The starting design is a 73-residue helical minibinder with no well-defined resting place on its target, an N-acetyltransferase domain-containing protein. Nothing here comes from a binding measurement: every structure and outcome is computed.

Target sequence: MITYEWRGRFENVEVNVLHAEGFDHPVLDRDDWWAQVNRHSLGWVCARQDDELVGFVNVAWDGACHAFVLDTLVTSAVRRRGVGRQLIVHATEHARAAGCEWLHVDFDPHLRPFYFDSCGFRPTDAGLIALR

Starting design: MTPEERLNEAFLDYRERMHAAPTAEAKLAVVAESQERIAGLPGEEVRTALLKLLGRSRRALEAGETDFFPPRR

Folding the sequences together gives this model.
Amino acid sequence: MITYEWRGRFENVEVNVLHAEGFDHPVLDRDDWWAQVNRHSLGWVCARQDDELVGFVNVAWDGACHAFVLDTLVTSAVRRRGVGRQLIVHATEHARAAGCEWLHVDFDPHLRPFYFDSCGFRPTDAGLIALR
Amino acid sequence: MTPEERLNEAFLDYRERMHAAPTAEAKLAVVAESQERIAGLPGEEVRTALLKLLGRSRRALEAGETDFFPPRR
């Protein structure tokens, strides 16, 4: 029913709408996700149900040993079906196949059960400096 | 205000109201009102994508799904 495709095709509007659902970003036409992920990412995963994009994860990387989970998105209508975890499973498998040694993530504290308990990320210290 | 800005405003209002709505019946009312508002706005590509999302939400609510709080990342 829900399919997962590494480096799957998508329209920018599909990802923009998923972003807007989460309150992280407005629904604006200025985000060119397709260009950004093709230029800077190891890959991404598209989750689709009935040909509609229901989940997305962007996997950035340094071109070598480190990959980074960015922008894990799941539409609310399918949230309880494990789509977020499956996005990470696929991201992990493909990052491993690409020769990465580590998959990284950072997140707000309310997501600790998802990333640590459901996805298996090992806790570590991390830091952020706001550039705006 | 551009067509996309109007659509974005309508969708953010939808999200806030869905989050605040306490029951599936209340959420269905929010979806119906938001579908009507968004269908009346210009911006065909973004409008179509939003209406698909709202339609999916309606079907999930009708099937008994009640969890509409997506994670932020």

Each mutant is built from and compared with the reference, the best design so far, which is initially the starting design. Residues belong to the binder unless marked as the target's.

What does Glu16Arg/Lys52Arg do, at positions in helices 1 and 3 that have no reliable contacts at the start?

Prediction: The pair is computed to be favorable, and this mutant becomes the reference. The binder now has a defined placement, with Arg52 against target Glu52 and Arg16 making no lasting contact. Added positive charge may suit this acidic surface, but neither edit can be credited alone.

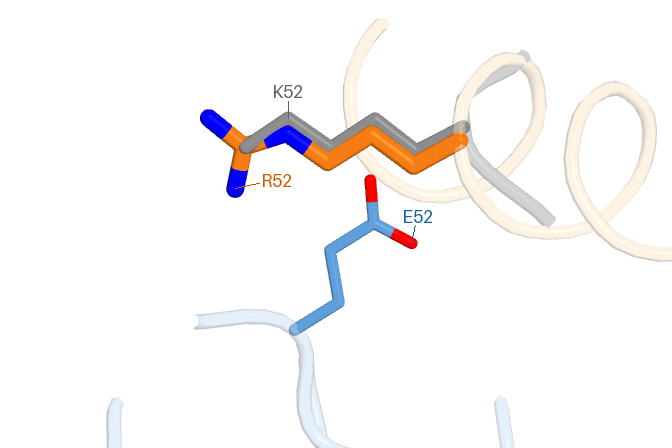
Lys52Arg beside target Glu52, with the old side chain gray, the new one orange and the target's residues blue. Throughout, dashed lines are the polar contacts of just the one model drawn; the description keeps to bonds found in a majority of the models.

Loop residue Glu65 has no steady partner on the target. Does Glu65Asn matter?

Prediction: Binding is expected to stay about the same, so the reference stands. Asn65 finds no partner either, which probably explains the indifference, although Phe69 loses its contact with target Ser76.

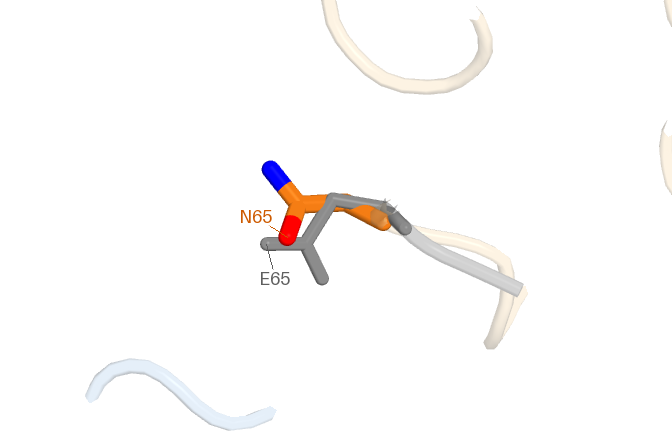
Glu65Asn, with no target residue near enough to draw.

In helix 3, Ala49 rests on target Val17. Arg56 hydrogen-bonds to target Gln49, forms a salt bridge with target Glu52 and lies against target Val54 and Ala77. How does Ala49Phe/Arg56Gln fare?

Prediction: This mutant is predicted to weaken binding greatly, and the binder can no longer be placed reliably. Added bulk at 49, lost charge at 56 or both could be responsible.

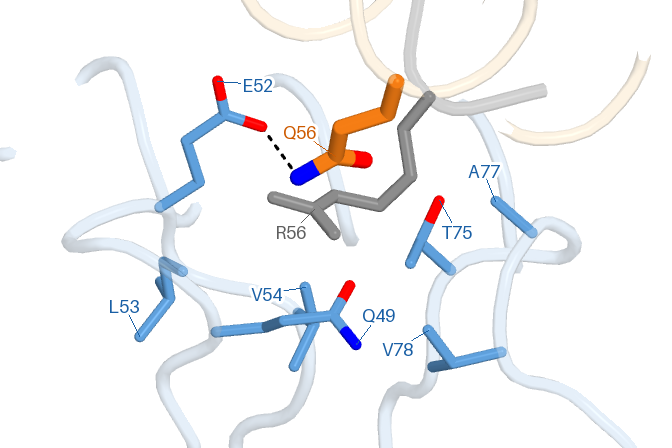
Arg56Gln among target residues including Gln49, Glu52, Val54 and Ala77.

What about Ala49Val alone, at that same contact with target Val17?

Prediction: Valine is computed to be unfavorable, leaving the binder's position uncertain. Its branched side chain may crowd a spot that fits alanine's methyl group, and it is also less suited to a helix.

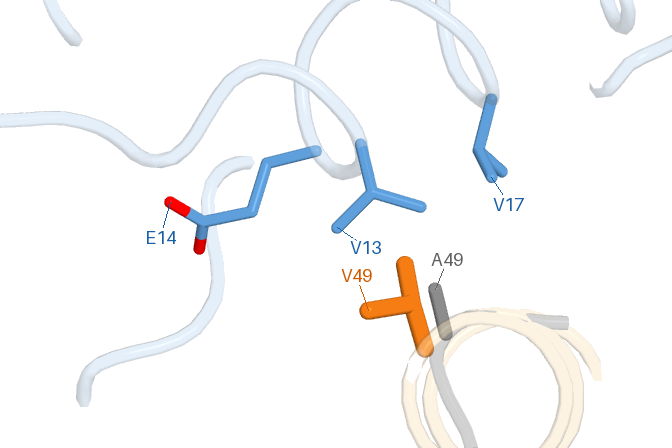
Ala49Val near target Val13, Glu14 and Val17.

And what does Ala49Phe do by itself, opposite target Val17?

Prediction: A large loss of binding is predicted, again without a clear placement. This edit does not need Arg56Gln to cause harm. Since phenylalanine costs more than valine, limited room is the likely explanation.

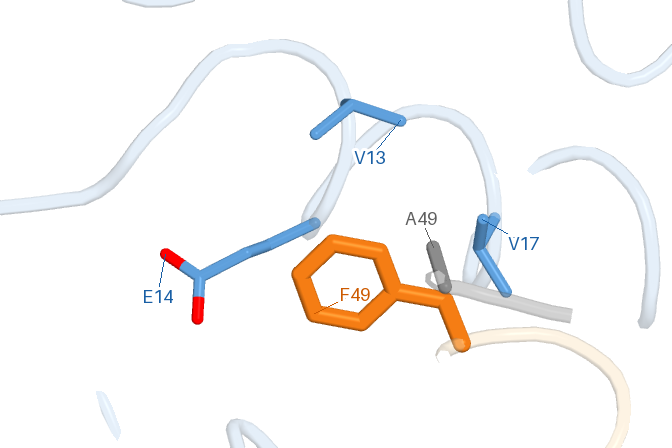
Ala49Phe with target Val13, Glu14 and Val17.

One helical turn away, Val46 touches target Val27. What follows from Val46Trp?

Prediction: The edit is computed to be strongly unfavorable, and no dependable arrangement remains. The indole ring is probably too large for a close contact between two valines.

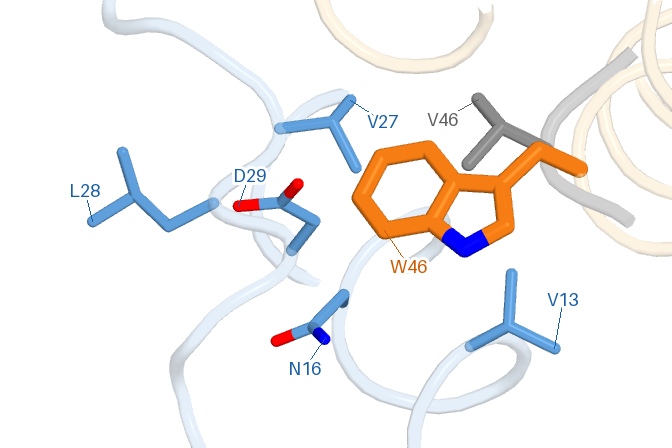
Val46Trp near target Val13, Asn16, Val27, Leu28 and Asp29.

Asn8 in helix 1 lies against target Pro26 and Val27, hydrogen-bonding to the latter's backbone. Loop residue Phe69 touches target Glu21 and Ser76. What is the effect of Asn8Ile/Phe69Val?

Prediction: Together they are predicted to weaken binding sharply, with the binder's placement unresolved. Isoleucine cannot make the side-chain hydrogen bond and valine covers less surface than phenylalanine, so either could contribute.

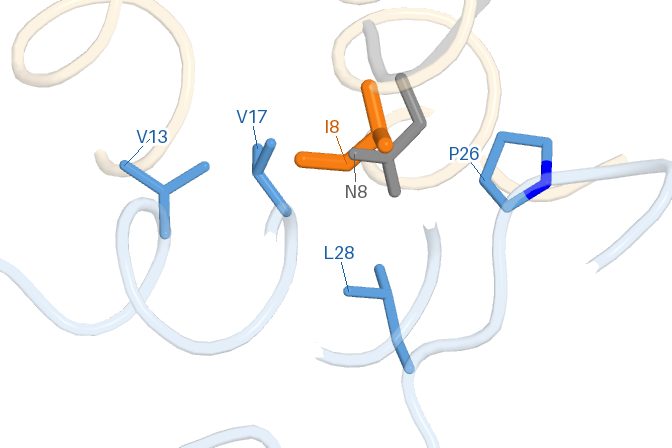
Asn8Ile near target Val13, Val17, Pro26 and Leu28, with the old binder laid onto the new pose.

Arg52 leans on target Glu52. How does the design respond to Arg52Ala?

Prediction: Weaker binding is expected, and the binder loses its defined position. A long, positive side chain seems useful beside this glutamate, though the mutant does not test arginine against the original lysine.

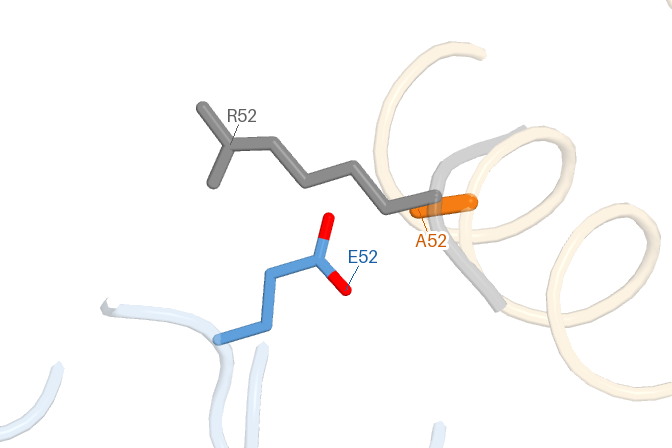
Arg52Ala beside target Glu52.

In helix 1, Phe11 covers target Ala20, Glu21 and Val27, while Arg15 touches target Glu21 and forms a salt bridge with target Asp24. What does Phe11Val/Arg15His bring?

Prediction: The combination is computed to be highly unfavorable, with no trustworthy placement. Shorter side chains plausibly sacrifice both the ring's packing and the charge pair, but their shares cannot be separated.

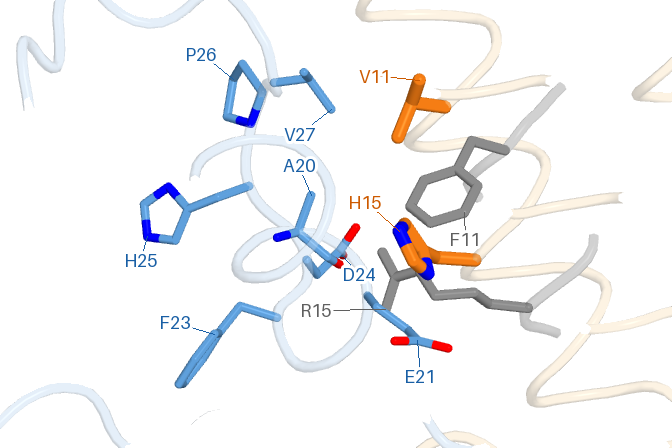
Phe11Val/Arg15His with target residues including Ala20, Glu21, Asp24 and Val27.

Phe69Tyr adds a hydroxyl to the ring that meets target Glu21 and Ser76. What comes of it?

Prediction: The edit is predicted to strengthen binding greatly and enters the reference. Tyr69 keeps both contacts and adds a hydrogen bond to target Glu21, the likely source of the gain. Elsewhere, Leu12 reaches target His25 and Arg59 forms a salt bridge with target Glu52, while Arg15, Leu53 and Arg56 give up some contact.

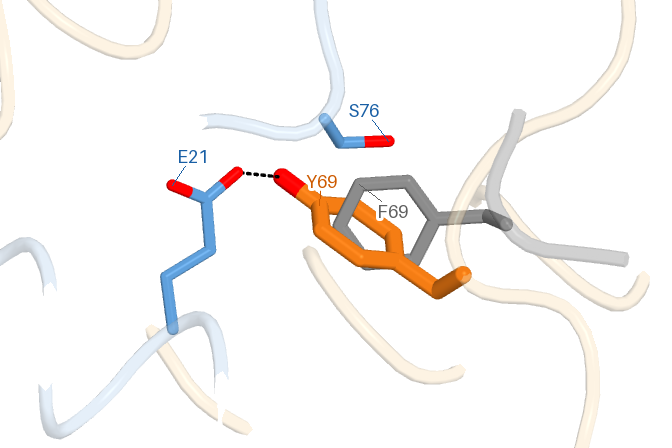
Phe69Tyr beside target Glu21 and Ser76.

Phe11 still lies over target Ala20, Glu21 and Val27, and Glu45 in helix 3 touches target Val13. How does Phe11Arg/Glu45Leu compare?

Prediction: Computed binding is much weaker, and the binder's position becomes unclear. Putting a charge on the partly nonpolar patch under Phe11 is a plausible cause, although Glu45Leu may contribute.

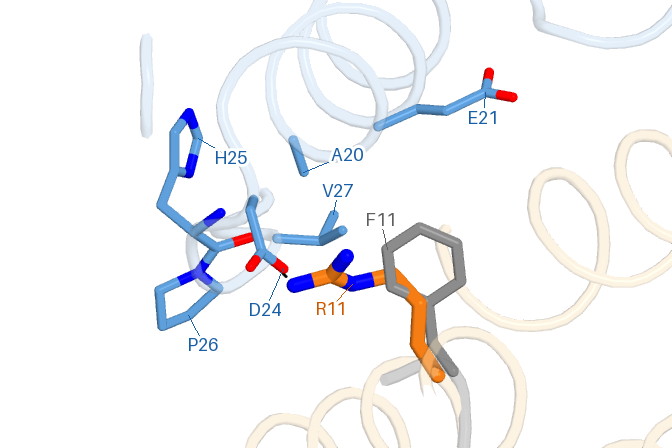
Phe11Arg among target residues including Ala20, Glu21 and Val27.

Tyr69 hydrogen-bonds to target Glu21 and sits against target Ser76. What happens with Tyr69Leu?

Prediction: Leucine is computed to be very unfavorable. The binder shifts, and Leu69 makes only a backbone hydrogen bond to target Arg79. Leu53 and Arg56 regain contacts, but these apparently cannot replace the ring and its hydroxyl.

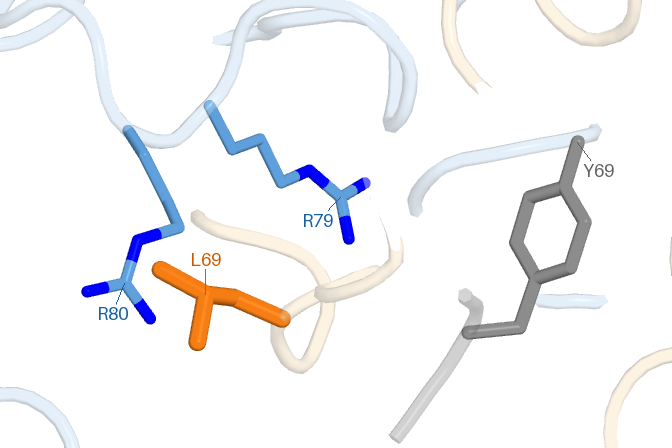
Tyr69Leu near target Arg79 and Arg80, with the old binder superimposed on the new pose.

Asn8 touches target Pro26 and bonds to the backbone of target Val27, while Arg59 in helix 3 pairs with target Glu52. Where does Asn8Ile/Arg59Lys lead?

Prediction: The pair is predicted to weaken binding severely, leaving no settled placement. Lysine preserves the charge, and both mutants containing Asn8Ile fare badly. That casts suspicion on the lost hydrogen bond, although neither isolates it.

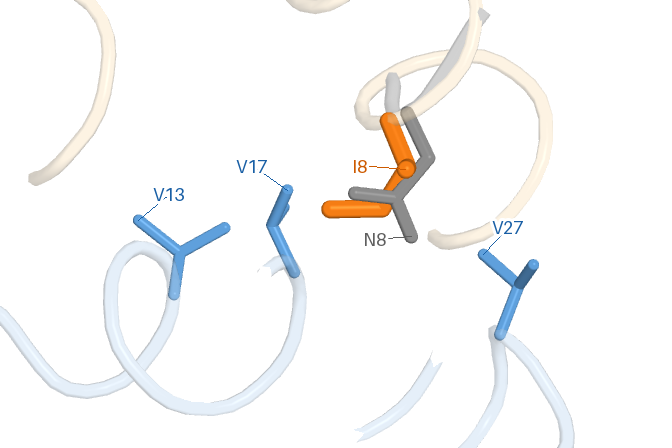
Asn8Ile near target Val13, Val17 and Val27, with the old binder overlaid on the new pose.

Loop residue Phe68 rests against target Ser76. What does Phe68Val change?

Prediction: Stronger binding is predicted, and the edit is carried forward. Val68 only grazes target Ser76. Arg15 regains target Glu21 and bonds to the backbone of target His25, and Arg56 bonds to that of target Gln49, while Phe11 and Leu12 lose some packing. The local contact does not explain the gain; a smaller residue may let the binder settle differently.

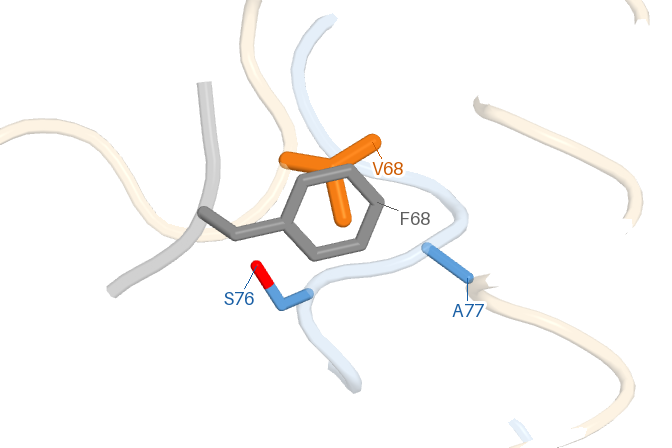
Phe68Val beside target Ser76 and Ala77.

Phe11 now contacts target Glu21 and Val27. What is the result of Phe11Thr?

Prediction: This single edit is computed to be strongly unfavorable, and the binder has no reliable position. Along with the valine and arginine mutants, it suggests that this patch needs a broad nonpolar side chain.

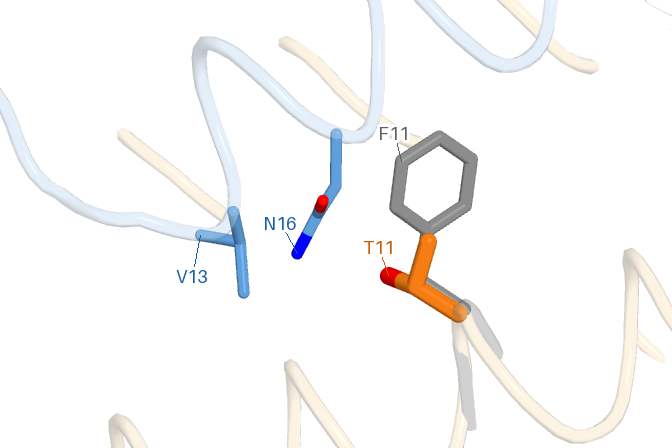
Phe11Thr near target Val13 and Asn16, with the old binder laid over the new pose.

Glu4 in helix 1 sits near the like charge of target Asp29, and Glu65 now forms a salt bridge with target Arg81. How does Glu4Leu/Glu65Asn turn out?

Prediction: The mutant is predicted to strengthen binding and becomes the reference. Leu4 lies against target Asp29 and Asn65 hydrogen-bonds to the backbone of target Ala77, while Asp67 loses its salt bridge to target Arg79. Relief of charge repulsion is a plausible reason. Glu65Asn was neutral earlier, but its surroundings differ here, so either edit may help.

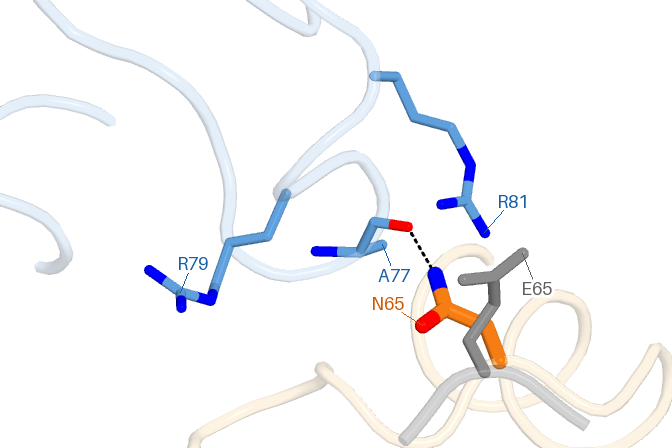
Glu65Asn with target Ala77, Arg79 and Arg81.

Arg15 touches target Glu21, pairs with target Asp24 and bonds to the backbone of target His25. Val68 meets target Ser76 and Ala77. What does Arg15Tyr/Val68Met do?

Prediction: The change is computed to be unfavorable. Tyr15 lies against target Glu21 and Asp24 without the salt bridge or hydrogen bond, whereas Met68 keeps valine's partners. The lost polar contacts are the likelier cause, though bulk at 68 may also count.

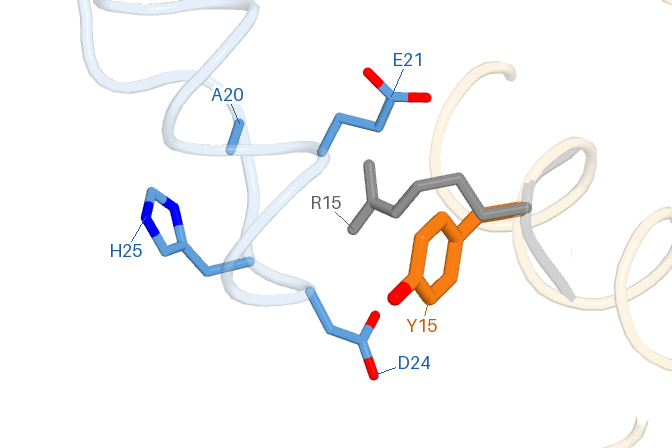
Arg15Tyr with target Ala20, Glu21, Asp24 and His25.

Ala60 in helix 3 touches target Ala77. Loop residue Asp67 forms a salt bridge with target Arg80 and bonds through its backbone to target Arg79. What about Ala60Leu/Asp67Leu?

Prediction: Binding is expected to weaken greatly. The leucines still touch target Ala77 and Arg80, but the polar links at 67 disappear, and Leu53, Tyr69 and Pro70 lose packing. Lost charge pairing or crowding at 60 could be unsettling the loop.

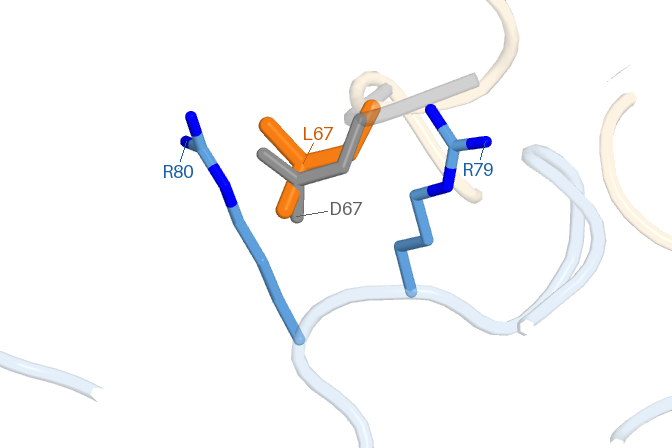
Asp67Leu beside target Arg79 and Arg80.

The best design overall is Glu4Leu/Glu16Arg/Lys52Arg/Glu65Asn/Phe68Val/Phe69Tyr. It has a well-defined modelled interface and is predicted to bind far more strongly than the start.

Final design: MTPLERLNEAFLDYRRRMHAAPTAEAKLAVVAESQERIAGLPGEEVRTALLRLLGRSRRALEAGNTDVYPPRR

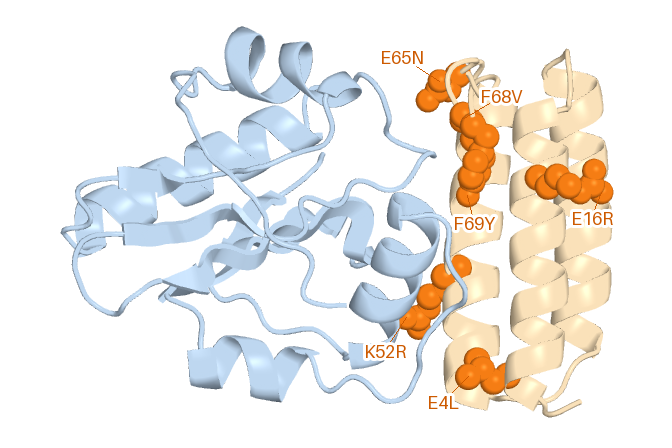
The final complex, with the target pale blue, the binder pale orange and side chains that differ from the start as orange spheres.

Along helix 1, the predictions favor a broad nonpolar ring at 11, against target Glu21 and Val27. Paired edits also suggest an uncharged residue at 4 near target Asp29, asparagine at 8 for the backbone of target Val27, and arginine at 15 for target Asp24.

In helix 3, they favor compact Val46 and Ala49 against the patch of target Val13, Val17 and Val27, which Leu50 and Leu53 also touch. Positive charge suits target Glu52, the partner of Arg56 and Arg59. Arginine is preferred to alanine at 52, although it has no steady contact in the final model.

In the loop, they favor tyrosine at 69 to pack against and hydrogen-bond with target Glu21, valine over phenylalanine at 68, and probably aspartate at 67 for target Arg80. The changes to avoid are added bulk at 46 or 49, loss of the ring at 11 or 69 and, less certainly, removal of the polar contacts at 8, 15 and 67.